Designing a nanobody against a bacterial DUF503 protein

The target, a bacterial DUF503 domain-containing protein: MTIGLLEVKIKIDNSHSLKEKRMILRSLKERLRNKFNIAISEVGEQDKWQISQLCLVSVNTDKRFLNSLLCKIMEFIQNFPQIEVIDYHTEFI

The starting nanobody, our binder: QVQLQESGGGLVQAGGSLRLSCAASAATSQFLLMGWYRQAPGKERAAAAAAFYFGFTVAADSVKGRFTISRDNAKNTVYLQMNSLKPEDTAVYYCAARGIGISGAYYWGQGTQVTVSS

The site lies on the target's beta strands. It includes the hydrophobic side chains of Met1, Ile3, Leu5, Ala39, Val43, Cys55, Val57, Val59 and Ile93, along with polar ones such as Glu7, Ser41, Gln53, His89 and Glu91. The nanobody meets it with all three binding loops, CDR1, CDR2 and CDR3, and with framework residue Tyr37. Numbering runs sequentially along each chain and follows no antibody scheme.

All the structures and binding effects here are predicted by computation, and none is measured. Each trial makes one or more swaps in the nanobody and is compared with the working design, the best one up to that point.

1. What happens when Ile102Leu rearranges a hydrophobic side chain in CDR3? The swap is predicted to be neutral and is not kept. Isoleucine rests against the target's Glu7 and His89. Leucine retains both and reaches target Asp87 and Tyr88, while binder Ser103 gains a hydrogen bond to His89. A longer set of contacts need not make a better design.

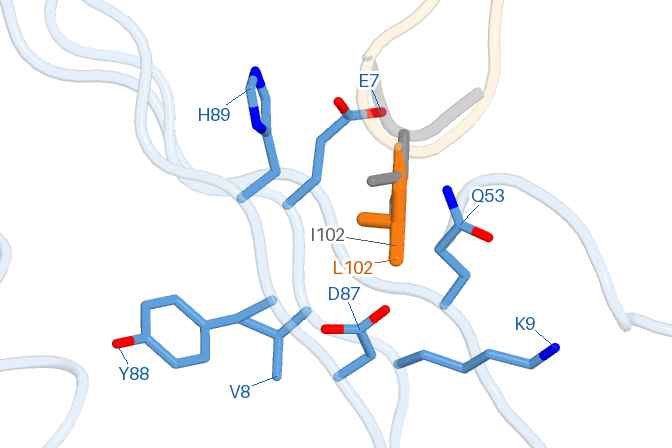
Ile102Leu near target Glu7, Asp87, Tyr88 and His89, with the old side chain in gray, the new one in orange and target residues in blue. In every panel, a dashed line is a polar contact in that particular model; some don't hold up in repeat predictions, and the text doesn't count them.

2. How does CDR1 respond to Leu32Glu together with Leu33Ile? The pair is predicted to be deleterious, and we set it aside. Leu32 normally sits against target Leu5 and Cys55, whereas Leu33 only grazes target Ile93. The variant cannot be placed reliably on the target. Putting a charge against nonpolar side chains is the likelier cause, though the swaps are not tested separately.

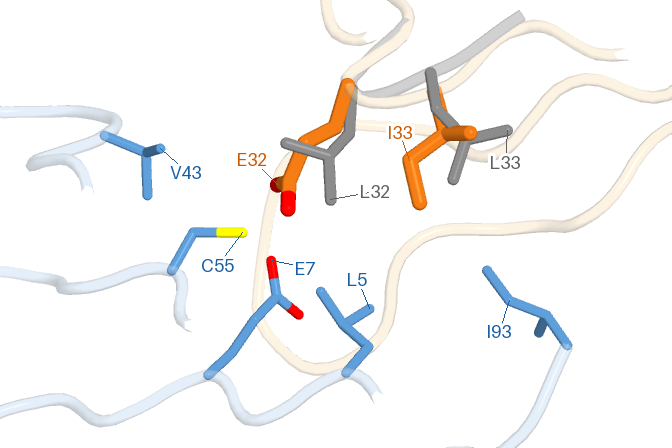
Leu32Glu and Leu33Ile, shown with target Leu5, Cys55 and Ile93.

3. Does shortening a CDR1 side chain with Leu33Val matter? It is predicted to be beneficial, and Val33 enters the working design. Both leucine and valine make only glancing contact with target Ile93, and binder Tyr37 actually loses its contact with that residue. The contacts do not explain the gain.

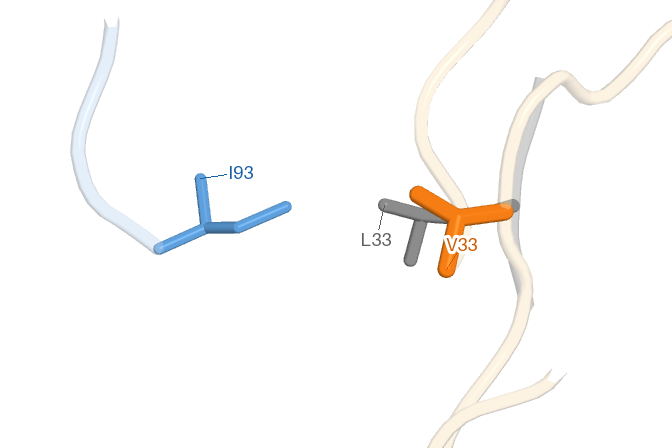
Leu33Val beside target Ile93.

4. What should we expect from Phe54Val in CDR2 with Arg98His, Ile102Asn and Tyr106Glu in CDR3? This set is predicted to be strongly deleterious and is dropped. In the working design, Phe54 covers target Ser41 and Cys55, Arg98 forms salt bridges with target Glu7 and Glu91, Ile102 meets Glu7 and His89, and Tyr106 hydrogen-bonds to Glu91 while leaning on target Ile93. No dependable complex emerges for the variant. Weakening a positive charge and adding a negative one near target glutamates could be costly, but no single swap can be blamed.

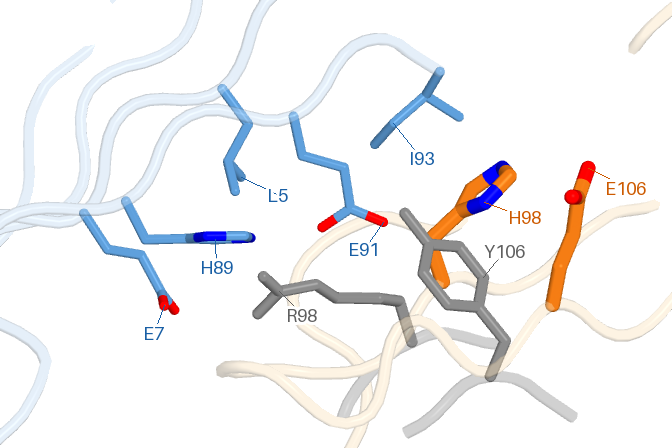
Arg98His and Tyr106Glu, shown with target Glu7, Glu91 and Ile93.

5. And if Phe54Gly removes a CDR2 side chain altogether? The effect is predicted to be deleterious, so Phe54 stays. Its ring lies over target Ser41 and Cys55, while glycine merely brushes Ser41. Elsewhere, binder Val33 settles against target Ile93, Ile100 meets target Val43, and the Gly101 backbone hydrogen-bonds to target Glu7. These gains apparently cannot replace the surface the ring covers.

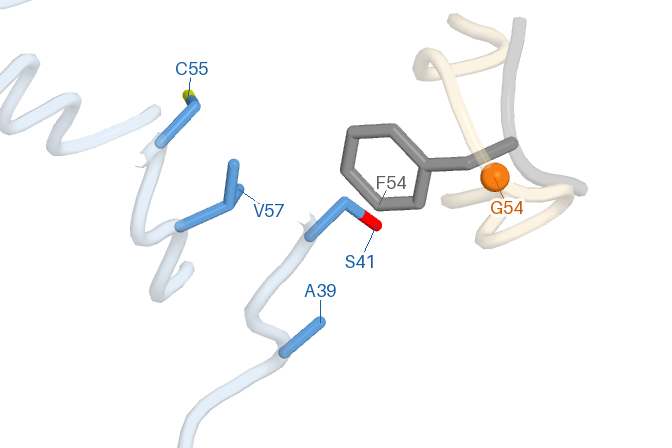
Phe54Gly near target Ser41 and Cys55.

6. What does Ile100Leu, which moves a side-chain branch in CDR3, do? This swap is predicted to be beneficial and is carried forward. Either residue makes just a faint contact with target Val43, so the contacts offer no explanation. Leucine branches farther from the backbone and may suit the loop's shape better, but that is conjecture.

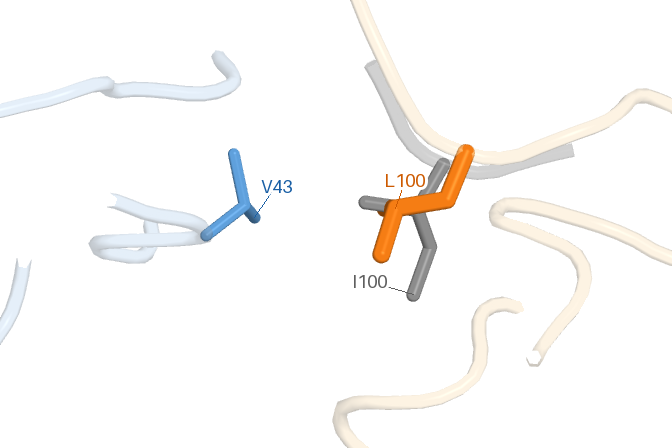
Ile100Leu beside target Val43.

7. How does a charge fare in CDR2 with Val58Glu? It is predicted to be strongly deleterious, and the working design keeps valine. Val58 nestles among the target's Met1, Ile3 and Val59. Glutamate still reaches Met1 and Val59 but loses Ile3. A carboxylate among these nonpolar groups probably gives up water without finding a partner, and since the swap is made alone, the penalty belongs to this position.

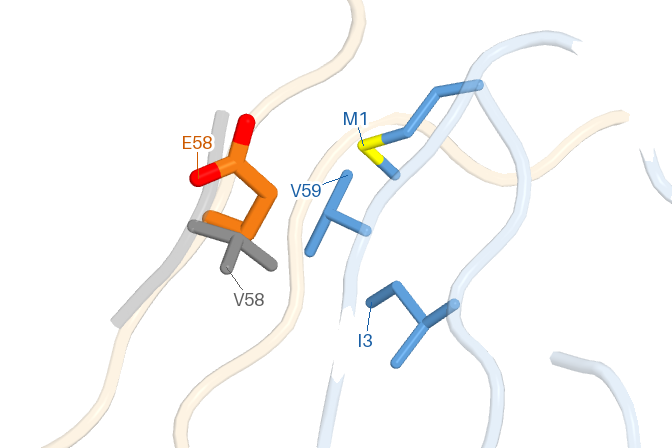
Val58Glu among target Met1, Ile3 and Val59.

8. What follows from Leu32Val in CDR1 combined with Phe52Gln in CDR2? Together they are predicted to be highly deleterious, and neither is retained. Leu32 contacts target Leu5 and Cys55, and Phe52 contacts target Ile3 and Val57. With one shortened and the other made polar, the nanobody's position becomes uncertain. A loss of hydrophobic cover is a plausible reason, though we cannot divide it between the swaps.

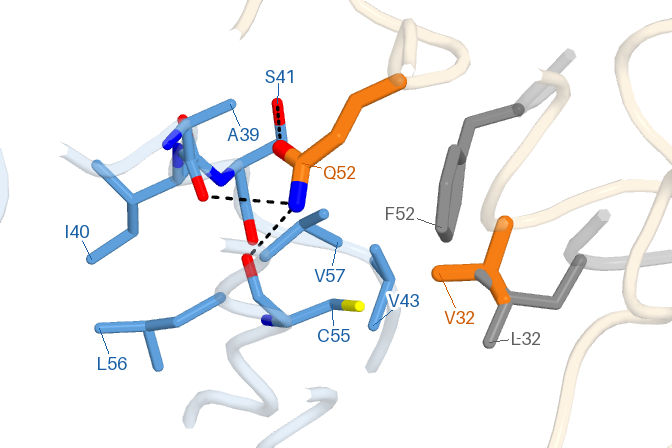
Leu32Val and Phe52Gln, shown with target Val43, Cys55 and Val57.

9. Suppose we make Phe56Tyr in CDR2 and Tyr106Ser in CDR3: what then? The combination is predicted to be beneficial, and both join the working design. Tyr56 preserves phenylalanine's contacts with target Ala39 and Val57. Ser106 gives up tyrosine's hydrogen bond to target Glu91 and its packing against Glu91 and Ile93. Meanwhile, binder Tyr37 regains Ile93, and binder Ala47 meets target Met1, adding a hydrogen bond between their backbones. The nanobody may be seated a little differently. Neither swap earns the credit alone, but the Tyr106 contacts are dispensable here.

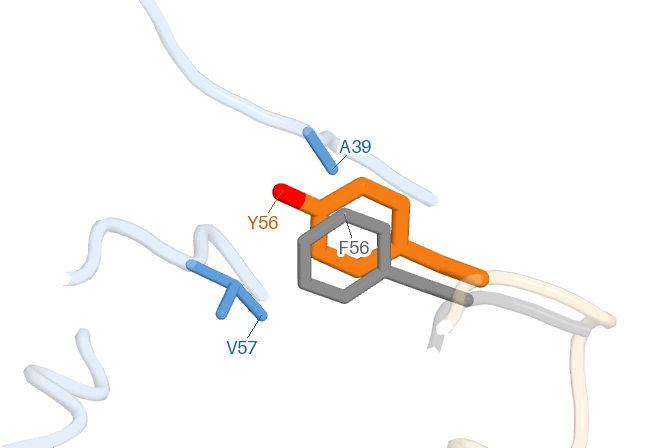
Phe56Tyr beside target Ala39 and Val57.

10. What about Leu32Phe in CDR1 with Tyr56Arg in CDR2? These swaps are predicted to be strongly deleterious and are discarded. Leu32 rests on target Cys55, and Tyr56 on target Ala39 and Val57, but the variant yields no trustworthy arrangement from which to read new contacts. The ring at 32 might crowd its neighbours, or arginine's charge might suit the nonpolar patch poorly.

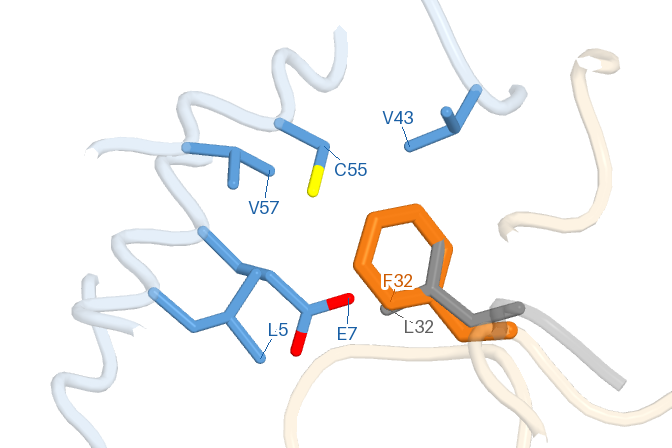
Leu32Phe, shown with target Leu5, Val43 and Cys55.

11. How does a larger ring do in CDR2, as in Phe52Trp? The swap is predicted to be deleterious, so phenylalanine remains. Phe52 touches target Leu5 and Val57, while tryptophan keeps Val57 and trades Leu5 for Ile3. Binder Arg98 picks up Leu5 and Ile102 shifts from target His89 to Glu7, but Ala47 loses both its packing and its backbone hydrogen bond with target Met1. The extra bulk seems to unsettle the surrounding fit.

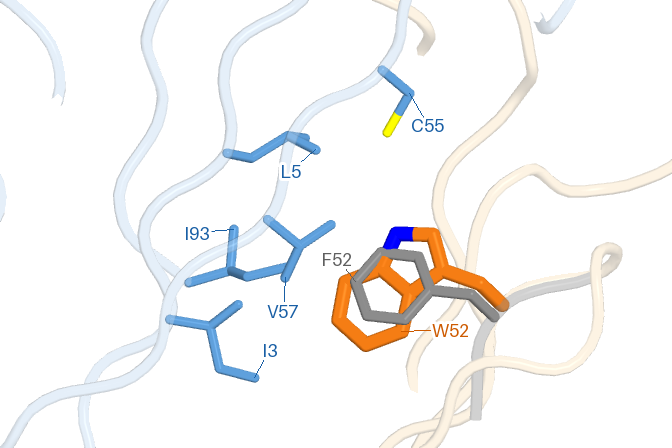
Phe52Trp near target Ile3, Leu5 and Val57.

12. What comes of redistributing bulk across the loops with Leu32Val, Phe52Val, Val58Phe and Ile102Tyr? The net effect is predicted to be deleterious, and the working design stands. Position 32 trades target Cys55 for Leu5, and position 52 loses Leu5 but keeps target Val57. Phe58 loses target Ile3 and adds Ala39 and Val57, while binder Tyr56 loses Val57. Tyr102 extends from target His89 to Glu7, Asp87 and Tyr88, and hydrogen-bonds to the backbones of target Lys9 and Asp87. Binder Val33 and Tyr37 also gain contacts with target Ile93, and Ala50 with Ile3. Perhaps these additions cannot offset smaller side chains at 32 and 52, but the effects are entangled.

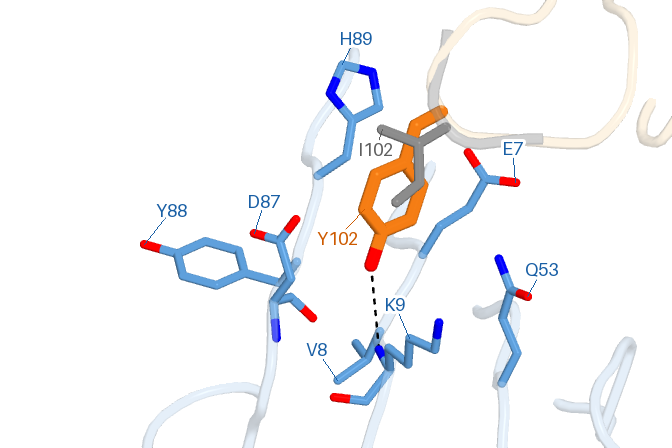
Ile102Tyr near target Glu7, Lys9, Asp87, Tyr88 and His89.

13. Does adding a polar side chain to CDR3 with Gly101Asn change things? It is predicted to be neutral, and we keep glycine. Gly101 skims target Glu7, and asparagine skims both Glu7 and target Gln53. Binder Ile102 gains contact with Gln53, and the Ser103 backbone hydrogen-bonds to Glu7, with no clear net benefit.

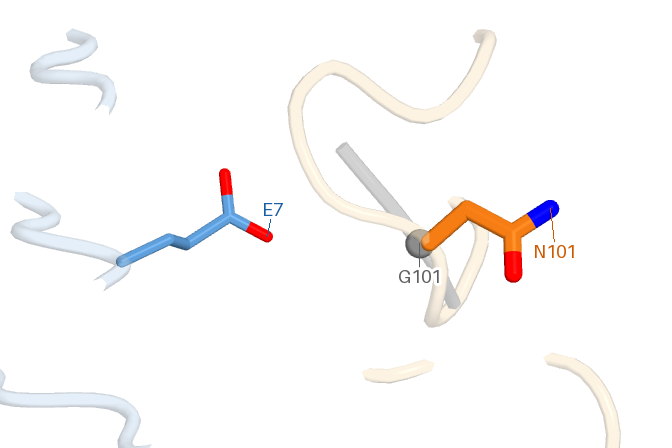
Gly101Asn beside target Glu7.

14. What is the effect of Thr28Leu in CDR1 with Ser103Gly in CDR3? The pair is predicted to be beneficial, and both are adopted. Position 28 has no lasting target contact before or after. Ser103 has none either, but Gly103 makes a backbone hydrogen bond to target Glu7, and binder Ile102 gains target Gln53. Glycine's flexibility may help the loop settle. Yet similar contacts appear in trial 13 without a gain, so they are an incomplete explanation, and Leu28 may contribute.

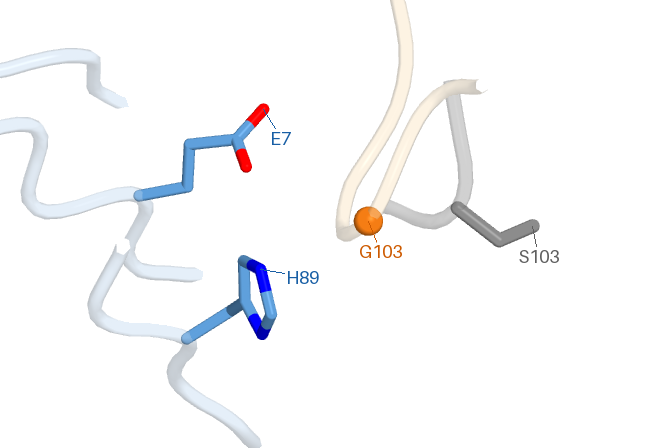
Ser103Gly near target Glu7 and His89.

15. Would a small hydroxyl in CDR3, from Gly101Ser, make a difference? The swap is predicted to be neutral and is left behind. Serine, like glycine, only brushes target Glu7 and Gln53. As with asparagine, the position seems to accept a small polar side chain without making much use of it.

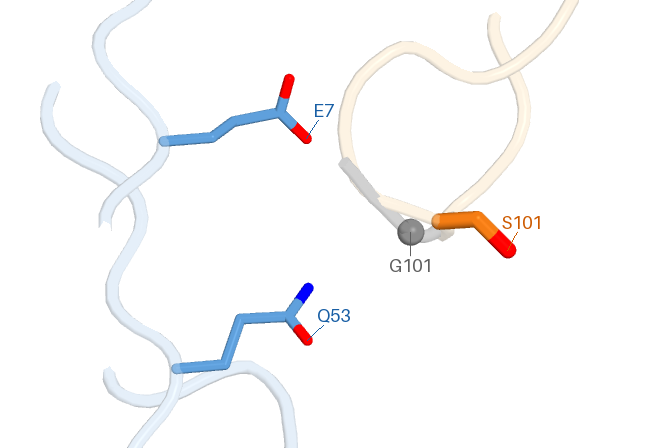
Gly101Ser near target Glu7 and Gln53.

16. How do Ser29Glu in CDR1 and Gly104Ser in CDR3 fare together? They are predicted to be neutral, leaving the working design unchanged. Neither position holds a persistent contact with the target, before or after, which probably explains why so little happens.

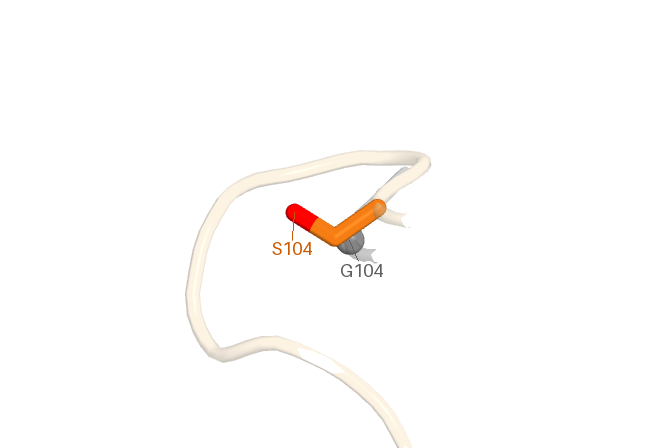
Gly104Ser, with no target residue close enough to be drawn.

17. What if Leu32Ile, Phe52His, Arg98Phe and Ile102Glu arrive together across the three loops? The result is predicted to be severely deleterious, and all are rejected. Beforehand, Leu32 meets target Leu5 and Cys55, Phe52 meets target Val57, Arg98 pairs with target Glu7 and Glu91, and Ile102 lies against target Gln53 and His89. Afterwards, no binding arrangement can be assigned with confidence. As in trial 4, the loop loses its arginine and gains an acid near target glutamates, a plausible but unisolated cause.

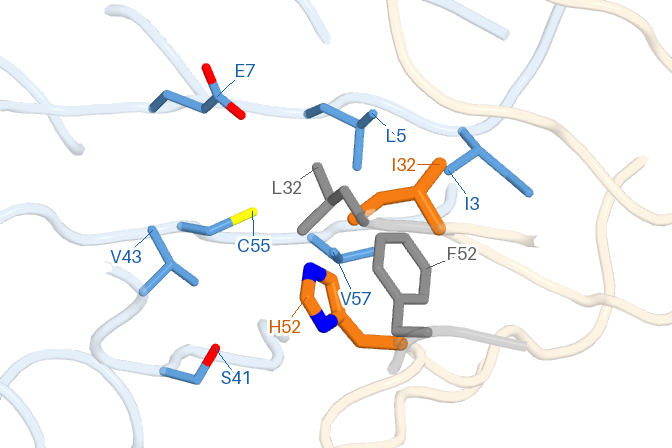
Phe52His and Leu32Ile, shown with target Leu5, Cys55 and Val57.

18. What does Ser29Glu do by itself? Alone, it is predicted to be neutral and is not taken up. Neither serine nor glutamate engages the target steadily. Compare Val58Glu: the cost of a charge appears to depend on where it sits.

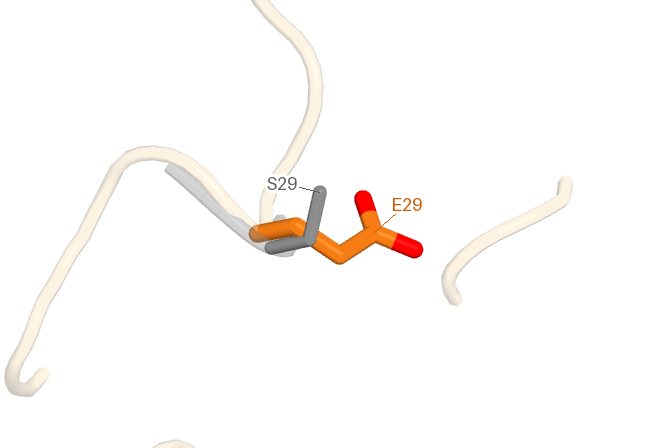
Ser29Glu, with no target residue near enough to be drawn.

19. What happens when Ser29Glu accompanies Tyr53Ile in CDR2 and Arg98Lys and Gly101Thr in CDR3? This group is predicted to be beneficial and becomes the working design. Glu29 still has no steady target contact. Binder Ile53 only grazes target Val43, which tyrosine rests against, and Thr101 skims target Glu7 but no longer Gln53. Lys98 preserves arginine's salt bridges to target Glu7 and Glu91 and adds packing against target Leu5 and Glu91. Binder Leu32 gains target Glu7 and Val43, Phe52 gains target Cys55, and Ile102 loses target His89. Closer packing with the charge pairing intact may explain the gain. Ser29Glu does little alone, and the other swaps cannot be separated.

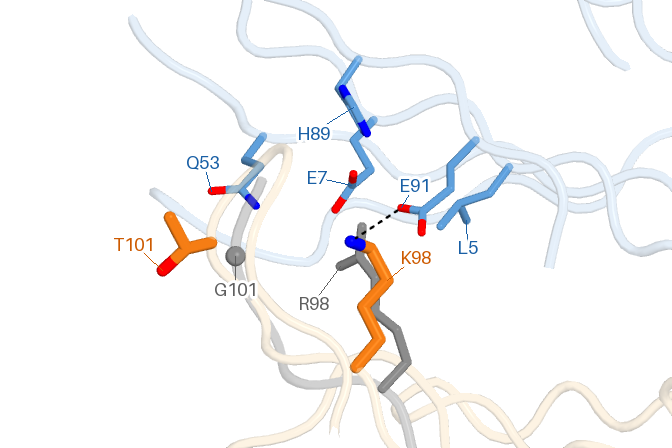
Arg98Lys and Gly101Thr, shown with target Leu5, Glu7, Gln53 and Glu91.

The design from trial 19 is the best overall. It carries Thr28Leu, Ser29Glu, Leu33Val, Tyr53Ile, Phe56Tyr, Arg98Lys, Ile100Leu, Gly101Thr, Ser103Gly and Tyr106Ser. It is predicted to be far better than the starting nanobody, and its interface is modelled with confidence.

Its sequence: QVQLQESGGGLVQAGGSLRLSCAASAALEQFLVMGWYRQAPGKERAAAAAAFIFGYTVAADSVKGRFTISRDNAKNTVYLQMNSLKPEDTAVYYCAAKGLTIGGASYWGQGTQVTVSS

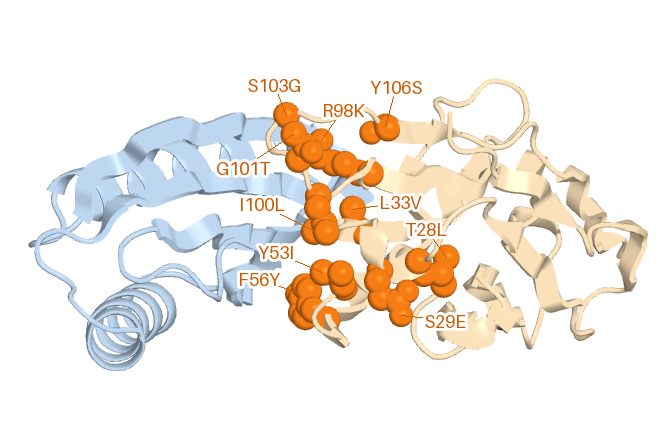
The whole final complex, with the target in pale blue, the binder in pale orange and the side chains that differ from the start as orange spheres.

What, then, does this target want from a binder? The predictions favor hydrophobic cover of its strands, with side chains of the appropriate size. Binder Leu32 lies over target Leu5, Val43 and Cys55, and every variant replacing it fares worse, though always alongside other swaps. Phe52 covers target Cys55 and Val57, and Phe54 covers target Ser41, Val43 and Cys55. An aromatic ring at 56 suits target Ala39 and Val57, the nonpolar Val58 suits target Met1, Ile3 and Val59, and framework Tyr37 rests on target Ile93.

In CDR3, the predictions favor a positive side chain at 98, lysine or arginine, paired with target Glu7 and Glu91. Position 102 accepts isoleucine or leucine, and in the final design Ile102 lies along target Glu7, Val8, Lys9 and Gln53. The backbones of Leu100 and Gly103 add hydrogen bonds to Gln53 and Glu7, respectively. Binder positions 29, 101 and 104 tolerate the polar swaps tried.

The clearest things to avoid, by these predictions, are glutamate at 58, glycine at 54 and tryptophan at 52. Combinations that put charge on the hydrophobic patch or remove the positive residue at 98 also fare poorly, and extra contacts alone are no assurance of stronger predicted binding.